The target is the response regulator receiver modulated metal dependent phosphohydrolase from Candidatus Dojkabacteria, possibly a single domain of it.

Target sequence: MSKDSNAVLIIEDEKDLLEKHSEIIKSGGYYCINFASGQKGLEYLSKNKGVIDIVVLDLFMDGLDGLDVLRAIKANPSKYGELPVIILTTVASEAIIKEAFESGASSYLLKSQVEKGGLTEELAKYT

Starting binder sequence: QRRRRRRRLRRALRAAIIIPLYQRPAERIRRAGLSPSDVEFPSDEEIENDPEFQAADAALEEAAQ

This is the structural model for those sequences.
């Protein structure tokens, strides 16, 4: 299957949601690597350049702010790779949406509005 | 509280209208190899004055009655 070669890293501190979204990603035919911590996700990316094709990132996380993770990835492509970052979050603030795109977000999905297949549809845009 | 719930719904629905307005310029930057400083994202005022946004916002207000 052609999609077996694409790997998605998802970062989400809510473990039930992390597990749920990881299963959705896998059901779309993607290899999925997940972390409940932004710091651990960044460490993985820095040590495993070229392994991950797409990042899925929640903005509200315990500890490292998800916007800080986005900024770190986009400011340091030599360290983390040139990666599309899909925001998947409950945050509907217009100011935060603007800031995410200005910081280099590729897509922004609202958890309350993403429908069956919406995440996998968005992933397909970057594969 | 009914008022708080209505504000949350309106904010989420407005966000769904706003997201494409930012995502399309971000896509153009990426495809063209441009710096974000070379492509201007819409300001809050430009969004509020956009006729398509105003029409969608009015429809949301009507549906929320």
């Amino acid at each position: 299957m052609s999609k077996d070669s694409n790997a998605v890293l998802i970062i989400e501190d809510e473990k039930d949601l992390l597990e749920k979204h990881s299963e959705i990603i896998k059901s779309g035919g993607y290899y999925c690597i997940n972390f409940a911590s932004g710091q651990k996700g960044l460490e993985y990316l820095s040590k495993n350049k070229g392994v991950i094709d797409i990042v899925v990132l929640d903005l509200f996380m315990d500890g490292l702010d998800g916007l800080d993770v986005l900024r770190a990835i986009k400011a340091n492509p030599s360290k983390y790779g040139e990666l599309p970052v899909i925001i998947l979050t409950t945050v509907a603030s217009e100011a935060i949406i603007k800031e995410a795109f200005e910081s280099g977000a590729s897509s922004y999905l609202l958890k309350s509005q993403v429908e069956k297949g919406g995440l996998t549809e968005e992933l397909a845009k970057y594969t | 509280q009914r008022r708080r719930r209505r504000r949350r719904l309106r904010r989420a629905l407005r966000a769904a209208i706003i997201i494409p307005l930012y995502q399309r310029p971000a896509e153009r930057i990426r495809r063209a190899g441009l710096s974000p400083s070379d492509v201007e994202f819409p300001s809050d005022e430009e969004i509020e004055n956009d006729p398509e946004f105003q029409a969608a916002d009015a429809a949301l207000e009507e549906a929320a009655q």

All structures and changes in binding described here come from prediction, not experiment.

## Trial 1: positions 13 and 14

The starting design, the first reference, receives two replacements: leucine 13 to serine and arginine 14 to asparagine. In the binder's first helix, Leu13 grazes target Gln113 and Arg14 forms a salt bridge with target Glu94. The variant is expected to be a weaker binder. It has no reliable modelled pose. Losing the charge pair is a plausible cause, though neither replacement is tested alone.

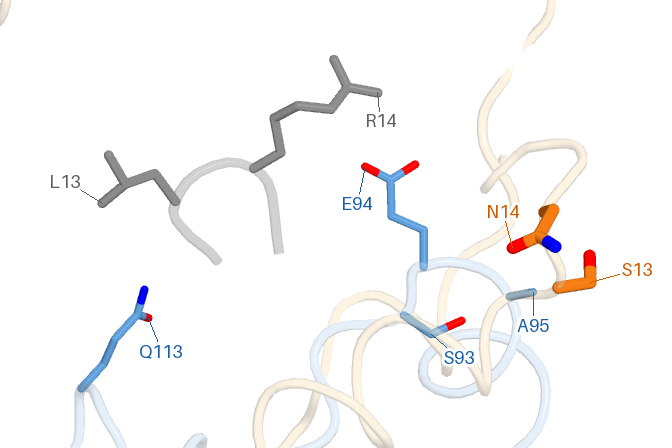
Arginine 14 to asparagine and leucine 13 to serine, overlaid on the reference pose near target Glu94 and Gln113, with old side chains gray, new ones orange and target residues blue. In every panel, a dashed line is a polar contact in that particular model; the text follows the consensus of the predictions, so the two can differ.

## Trial 2: positions 15, 36 and 46

The replacements are alanine 15 to aspartate, proline 36 to valine and glutamate 46 to aspartate. Only Ala15 has a steady contact, against target Ala92. A weaker binder is expected, and no dependable pose emerges. Aspartate 15 may put charge where a small nonpolar group fits better.

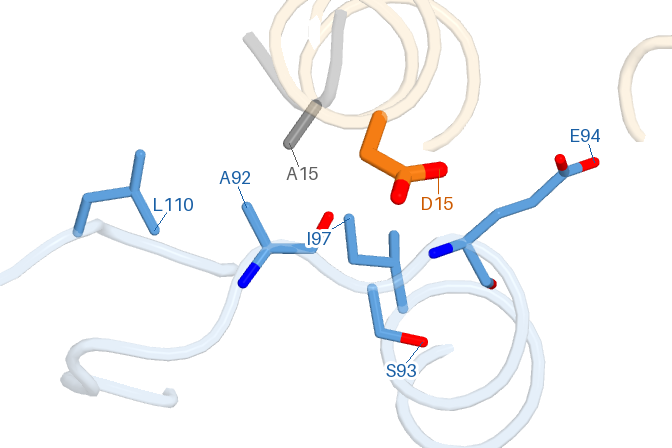
Alanine 15 to aspartate, near target Ala92 and Glu94.

## Trial 3: position 20

Proline 20, in the first helix and without steady target contact, changes to methionine. Predicted binding is about the same, so the reference stays. Methionine also makes no lasting contact. Binder Gln23 loses its hydrogen bond to target Glu122, while binder Glu48 no longer sits near the like-charged target Glu94, effects that may cancel.

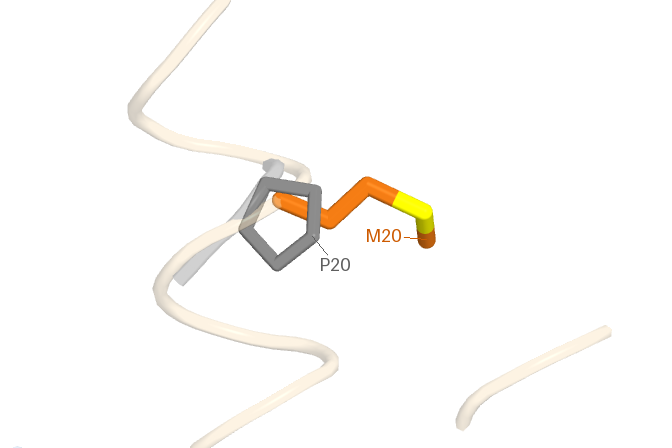
Proline 20 to methionine, with no target residue close enough to draw.

## Trial 4: position 23

The replacement is glutamine 23 to lysine. Gln23 lies against target Phe101 and Ser107 and hydrogen-bonds to Ser107 and Glu122. The result is expected to be a weaker binder, with no trustworthy pose. Lysine could in principle pair with Glu122, but it cannot both donate and accept hydrogen bonds as the amide does.

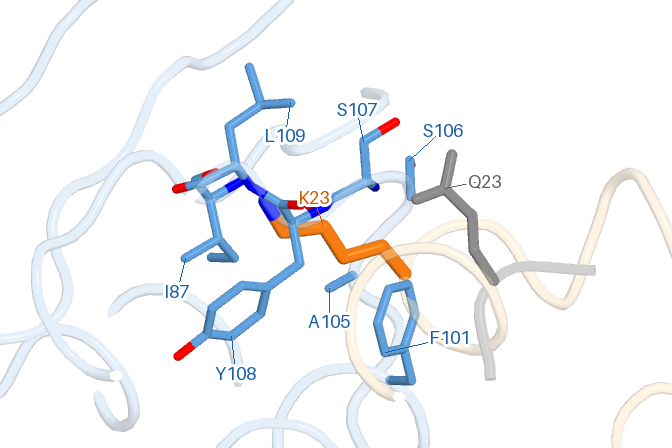
Glutamine 23 to lysine, overlaid on the reference pose near target Phe101, Ser107 and Tyr108.

## Trial 5: positions 11, 12 and 36

This trial combines arginine 11 to glutamine, alanine 12 to methionine and proline 36 to valine. Arg11 rests on target Ala92, Ala12 makes a backbone hydrogen bond to target Gln113, and Pro36, in a loop, has no steady contact. The variant is expected to be a stronger binder and becomes the reference.

Gln11 brushes target Ala92 and Ser93, Met12 lightly touches Ala92, Leu110 and Ser112, and Val36 packs against Phe101. Binder Gln23 and Arg30 gain hydrogen bonds to the backbone of target Tyr108 and Ala105, respectively. Binder Ile19 leaves Phe101, and binder Phe41 trades Phe101 and Glu102 for Glu94. The interface appears to resettle, and no single replacement can be credited.

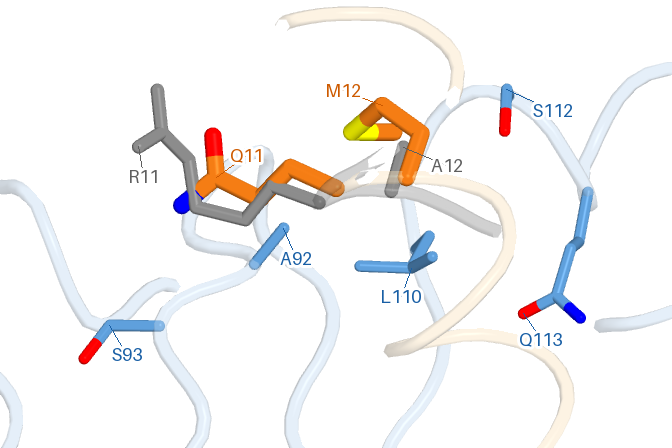
Alanine 12 to methionine and arginine 11 to glutamine, near target Ala92, Leu110 and Ser112.

## Trial 6: position 26

Alanine 26, which only skims target Phe101 from the first helix, changes to valine. A much stronger binder is expected, and it takes over as the reference. Val26 packs against Phe101, its two extra methyl groups probably filling space beside the ring. Binder Val36 gives up that ring, but binder Glu27 gains a salt bridge with target Lys125, and binder Arg30 now reaches target Gly104 and hydrogen-bonds to the Phe101 backbone.

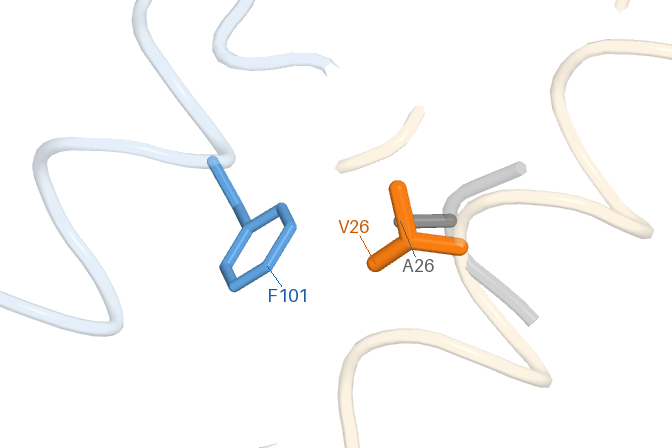
Alanine 26 to valine, beside target Phe101.

## Trial 7: positions 27 and 41

The replacements are glutamate 27 to isoleucine and phenylalanine 41 to isoleucine. Glu27 pairs with target Lys125 but sits near the like-charged Glu122, while Phe41, in the loop, lies against target Glu94 and Lys98. This design is expected to be a much weaker binder. With no reliable pose, the cause could be the missing polar group at 27, the missing ring at 41, or both.

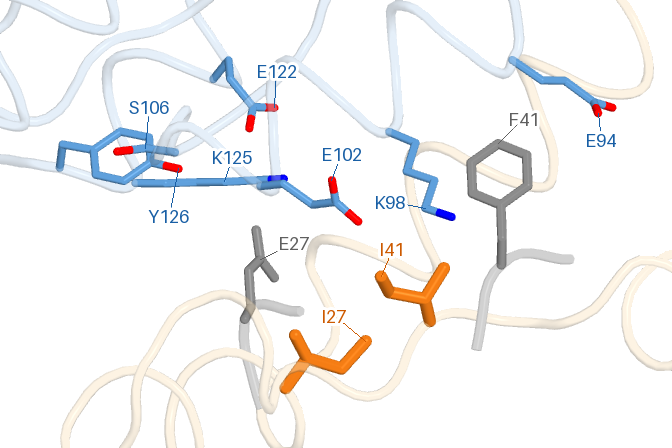
Phenylalanine 41 to isoleucine and glutamate 27 to isoleucine, near target Glu94, Lys98, Glu122 and Lys125.

## Trial 8: positions 12 and 19

Methionine 12 changes to alanine and isoleucine 19 to alanine. Met12 grazes target Thr90, Ala92 and Leu110, and Ile19 nestles against target Ile97, Tyr108 and Leu110. The prediction is a far weaker binder, without a settled pose. Shortening both side chains probably leaves this hydrophobic patch poorly filled.

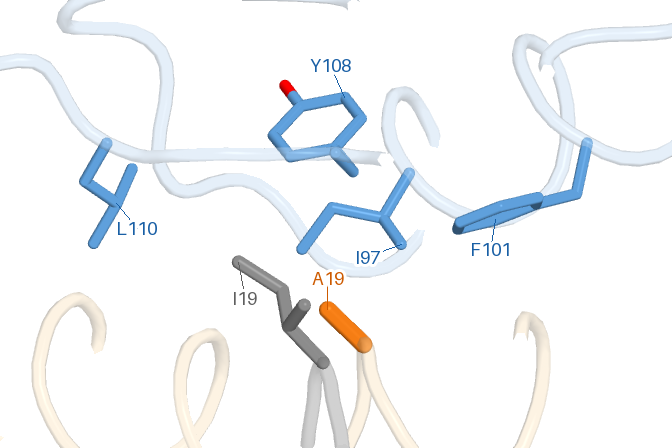
Isoleucine 19 to alanine, near target Ile97, Tyr108 and Leu110.

## Trial 9: positions 23, 30 and 41

This variant has glutamine 23 to isoleucine, arginine 30 to alanine and phenylalanine 41 to leucine. Gln23 hydrogen-bonds to target Ser107, Glu122 and the Tyr108 backbone, Arg30 to the backbone of target Phe101 and Ala105, and Phe41 covers target Glu94 and Lys98. It is expected to be a much weaker binder. No dependable pose is found, plausibly because neither isoleucine nor alanine can supply those side-chain hydrogen bonds.

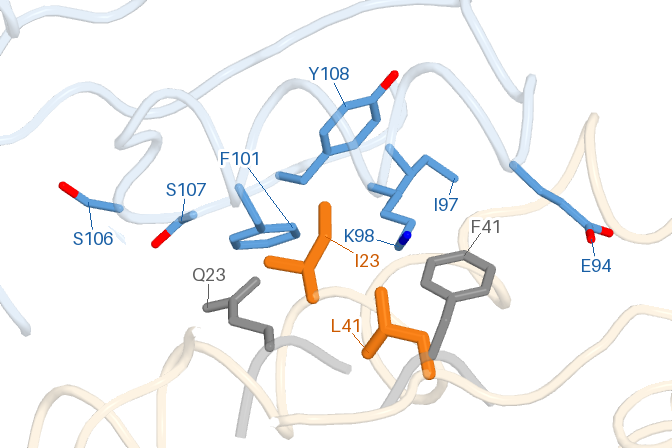
Glutamine 23 to isoleucine and phenylalanine 41 to leucine, overlaid on the reference pose near target Glu94, Lys98, Phe101 and Ser107.

## Trial 10: position 41

The sole replacement is phenylalanine 41 to arginine, at the loop contact with target Glu94 and Lys98. A far weaker binder is expected, and its placement is uncertain. Although arginine could pair with Glu94, the site seems to prefer a flat ring against the nonpolar stems of these charged residues.

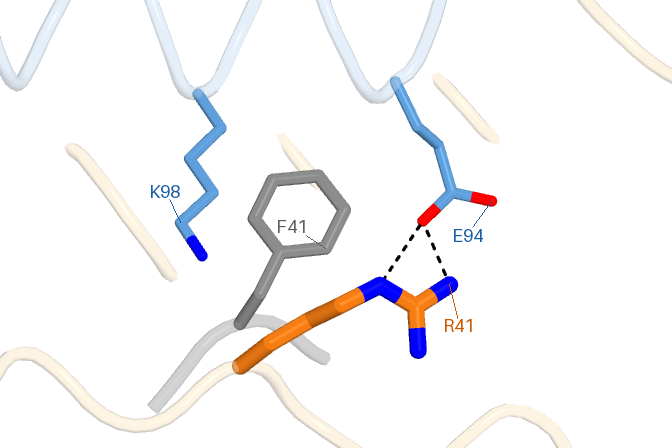
Phenylalanine 41 to arginine, near target Glu94 and Lys98.

## Trial 11: positions 18 and 23

Isoleucine 18, which rests on target Glu94, changes to arginine, and glutamine 23, which bonds to target Ser107, Tyr108 and Glu122, changes to glutamate. Together they are expected to give a much weaker binder, lacking a reliable pose. Glutamate keeps glutamine's shape but loses its hydrogen-bond donor and may repel Glu122. The share due to Arg18 is unknown.

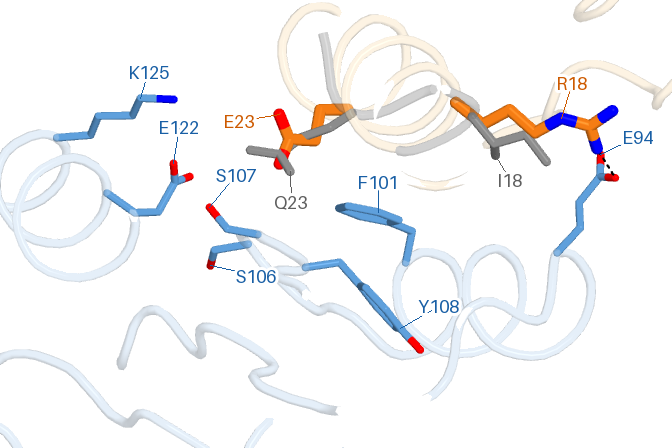
Glutamine 23 to glutamate and isoleucine 18 to arginine, near target Glu94, Ser107 and Glu122.

## Trial 12: positions 22, 27 and 41

The replacements are tyrosine 22 to histidine, glutamate 27 to leucine and phenylalanine 41 to arginine. On the target, Tyr22 contacts Lys98 and Phe101, Glu27 pairs with Lys125, and Phe41 meets Glu94 and Lys98. The variant is expected to be a far weaker binder, with no credible pose. Arg41 alone has that effect in trial 10, so little can be inferred about the other two.

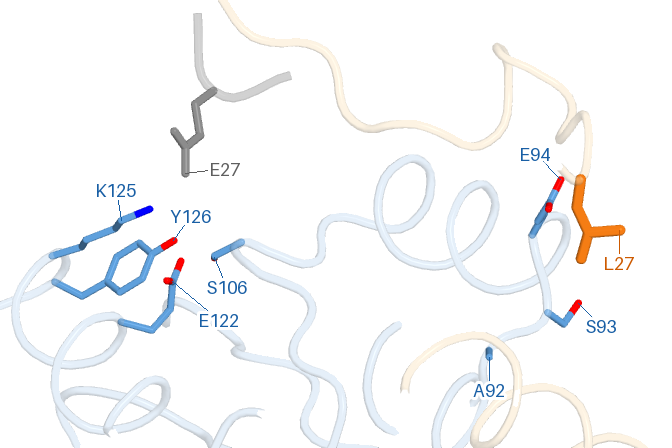
Glutamate 27 to leucine, overlaid on the reference pose near target Glu122, Lys125 and Tyr126.

## Trial 13: positions 16 and 23

Alanine 16 to valine accompanies glutamine 23 to tryptophan. Ala16 just reaches target Leu110, while Gln23 makes its hydrogen bonds around target Ser107. The expectation is a much weaker binder, and the pose is unresolved. Tryptophan is probably too bulky to reproduce the amide's bonds, though Val16 may contribute.

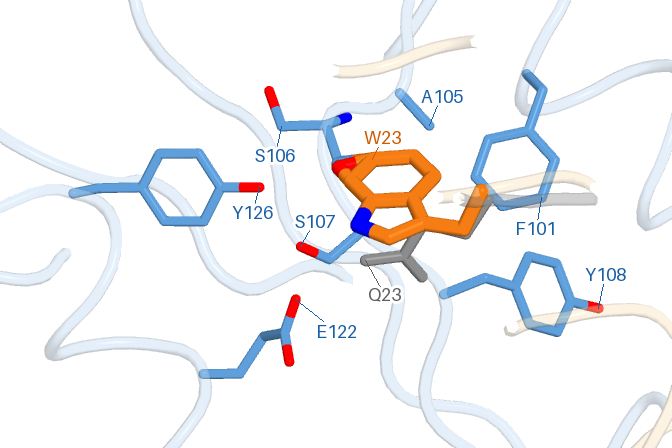
Glutamine 23 to tryptophan, near target Phe101, Ser107 and Tyr108.

## Trial 14: positions 23 and 30

Glutamine 23 changes to valine and arginine 30 to glycine. Both original residues hydrogen-bond to the target backbone, Gln23 at Tyr108 and Arg30 at Phe101 and Ala105. This design is expected to be a far weaker binder. It has no reliable pose, likely because both polar anchors are gone, and glycine may also loosen the helix.

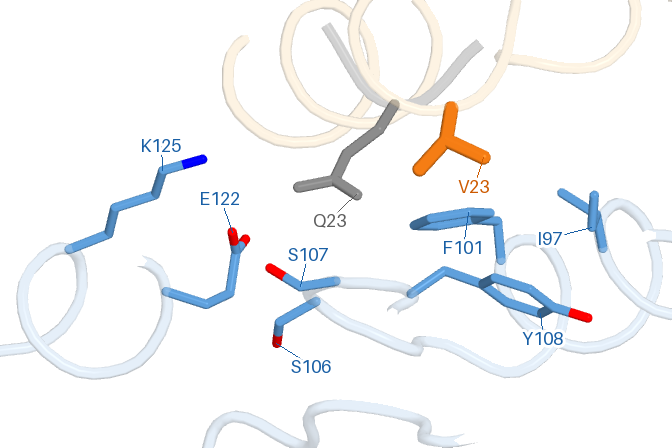
Glutamine 23 to valine, near target Phe101, Ser107 and Glu122.

## Trial 15: positions 27 and 34

The replacements are glutamate 27 to histidine and leucine 34 to arginine. Glu27 lies between target Lys125 and Glu122, and Leu34, in the loop, has no steady contact. A stronger binder is expected, and it becomes the reference. His27 hydrogen-bonds to target Tyr126 and the Ser106 backbone, trading the salt bridge for new bonds and relief from repulsion by Glu122. Arg34 makes no lasting contact, so histidine is the likelier cause, although it is not tested alone.

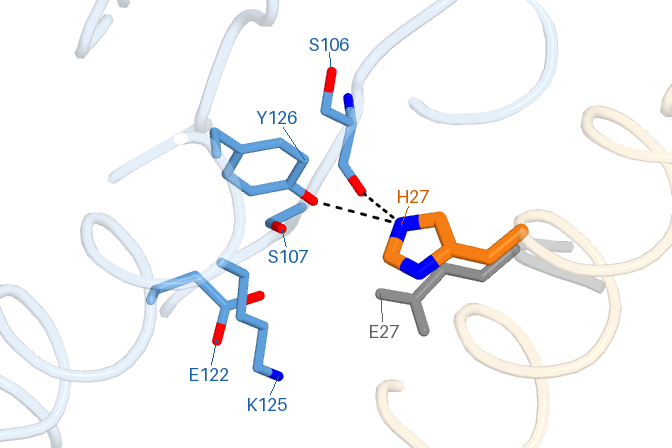
Glutamate 27 to histidine, near target Ser106, Glu122 and Tyr126.

## Trial 16: positions 12 and 16

Methionine 12 changes to alanine and alanine 16 to valine. Both lightly touch target Leu110, and Met12 also grazes Thr90, Ala92 and Ser112. The variant is expected to be a much weaker binder. Ala12 reaches only Ala92, and Val16 still merely brushes Leu110. Binder Gln23 loses its bond to target Ser107, and binder Arg30 its contacts with Phe101 and Gly104. Binder Ile18, Val26 and His27 gain contacts, suggesting a shifted helix, but the local changes do not readily explain so large a loss.

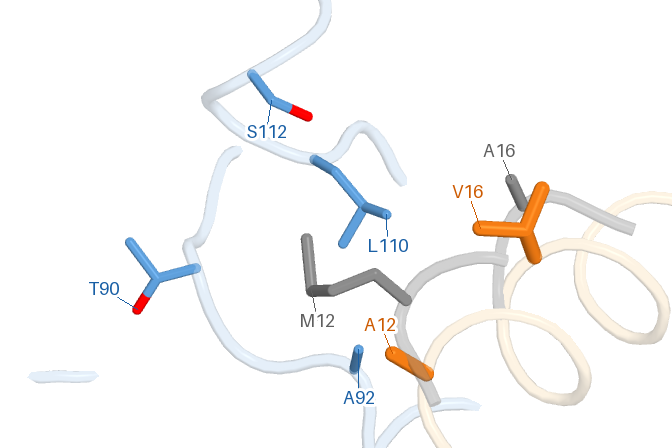
Methionine 12 to alanine and alanine 16 to valine, near target Ala92 and Leu110.

## Trial 17: position 15

Alanine 15, against target Ala92, changes to aspartate, this time alone. A far weaker binder is expected. Asp15 still meets Ala92, but binder Arg14 and Ile18 lose their contacts with target Glu94, and binder Gln23 its bond to Ser107. New packing by binder Tyr22, Val36 and Phe41 does not compensate. The carboxylate probably suits neither the nonpolar contact nor the nearby acidic Glu94.

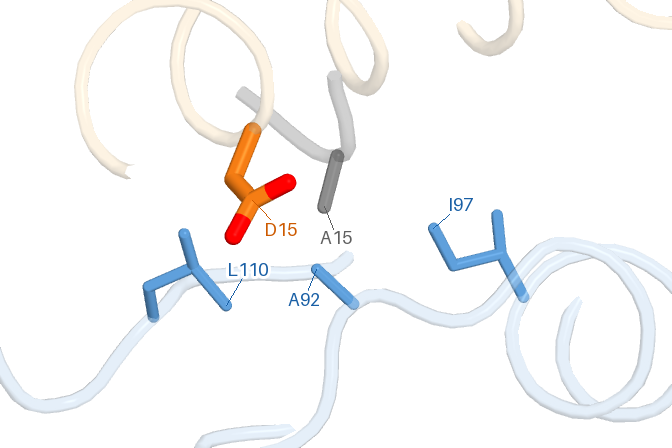
Alanine 15 to aspartate, near target Ala92, Ile97 and Leu110.

## Trial 18: position 27

The replacement is histidine 27 to tryptophan, where His27 hydrogen-bonds to target Tyr126 and the Ser106 backbone. The result is expected to be a much weaker binder, with no dependable pose. The larger ring, with only one nitrogen, probably cannot fit and make both bonds.

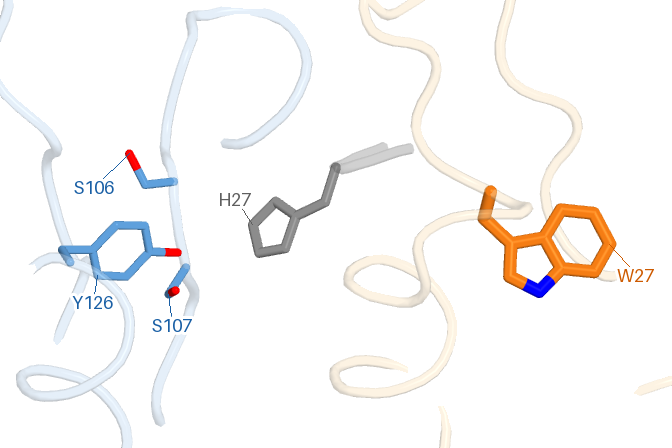
Histidine 27 to tryptophan, overlaid on the reference pose near target Ser106, Ser107 and Tyr126.

## What the predictions favor

The best design is that of trial 15, which is expected to be a much stronger binder than the start and has a confidently modelled interface. It carries arginine 11 to glutamine, alanine 12 to methionine, alanine 26 to valine, glutamate 27 to histidine, leucine 34 to arginine and proline 36 to valine.

Final binder sequence: QRRRRRRRLRQMLRAAIIIPLYQRPVHRIRRAGRSVSDVEFPSDEEIENDPEFQAADAALEEAAQ

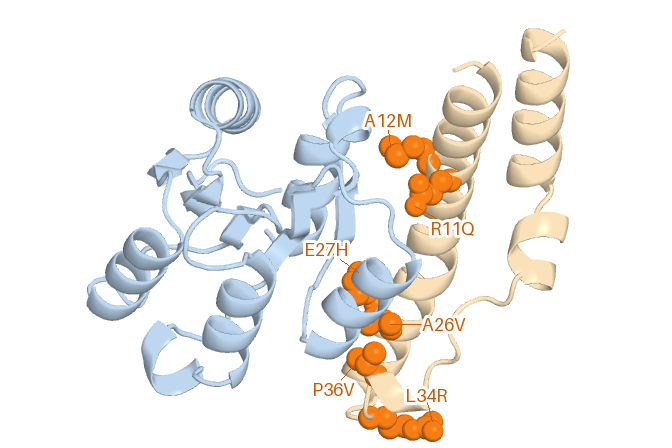
The final complex, with the target pale blue, the binder pale orange and side chains that differ from the start as orange spheres.

The predictions favor a helix that covers the target's nonpolar surface: small Ala15 against Ala92, Ile19 against Ile97, Tyr108 and Leu110, and Tyr22 and Val26 against Phe101. Valine at 26 is the one gain traced to a single replacement. Polar binder residues hold the adjoining target loop and strand, with the Gln23 amide at Ser107 and Tyr108, His27 at Ser106 and Tyr126, and Arg30 at the backbone of Phe101 and Ala105. Binder Arg14 pairs with target Glu94, Ile18 rests on it, and the Phe41 ring spans Glu94 and Lys98.

Single replacements argue against aspartate at binder position 15, lysine at 23, tryptophan at 27 and arginine at 41. Combined replacements suggest, less firmly, keeping glutamine at 23, a polar side chain at 27, and the full length of Met12, Arg14, Ile19 and Arg30.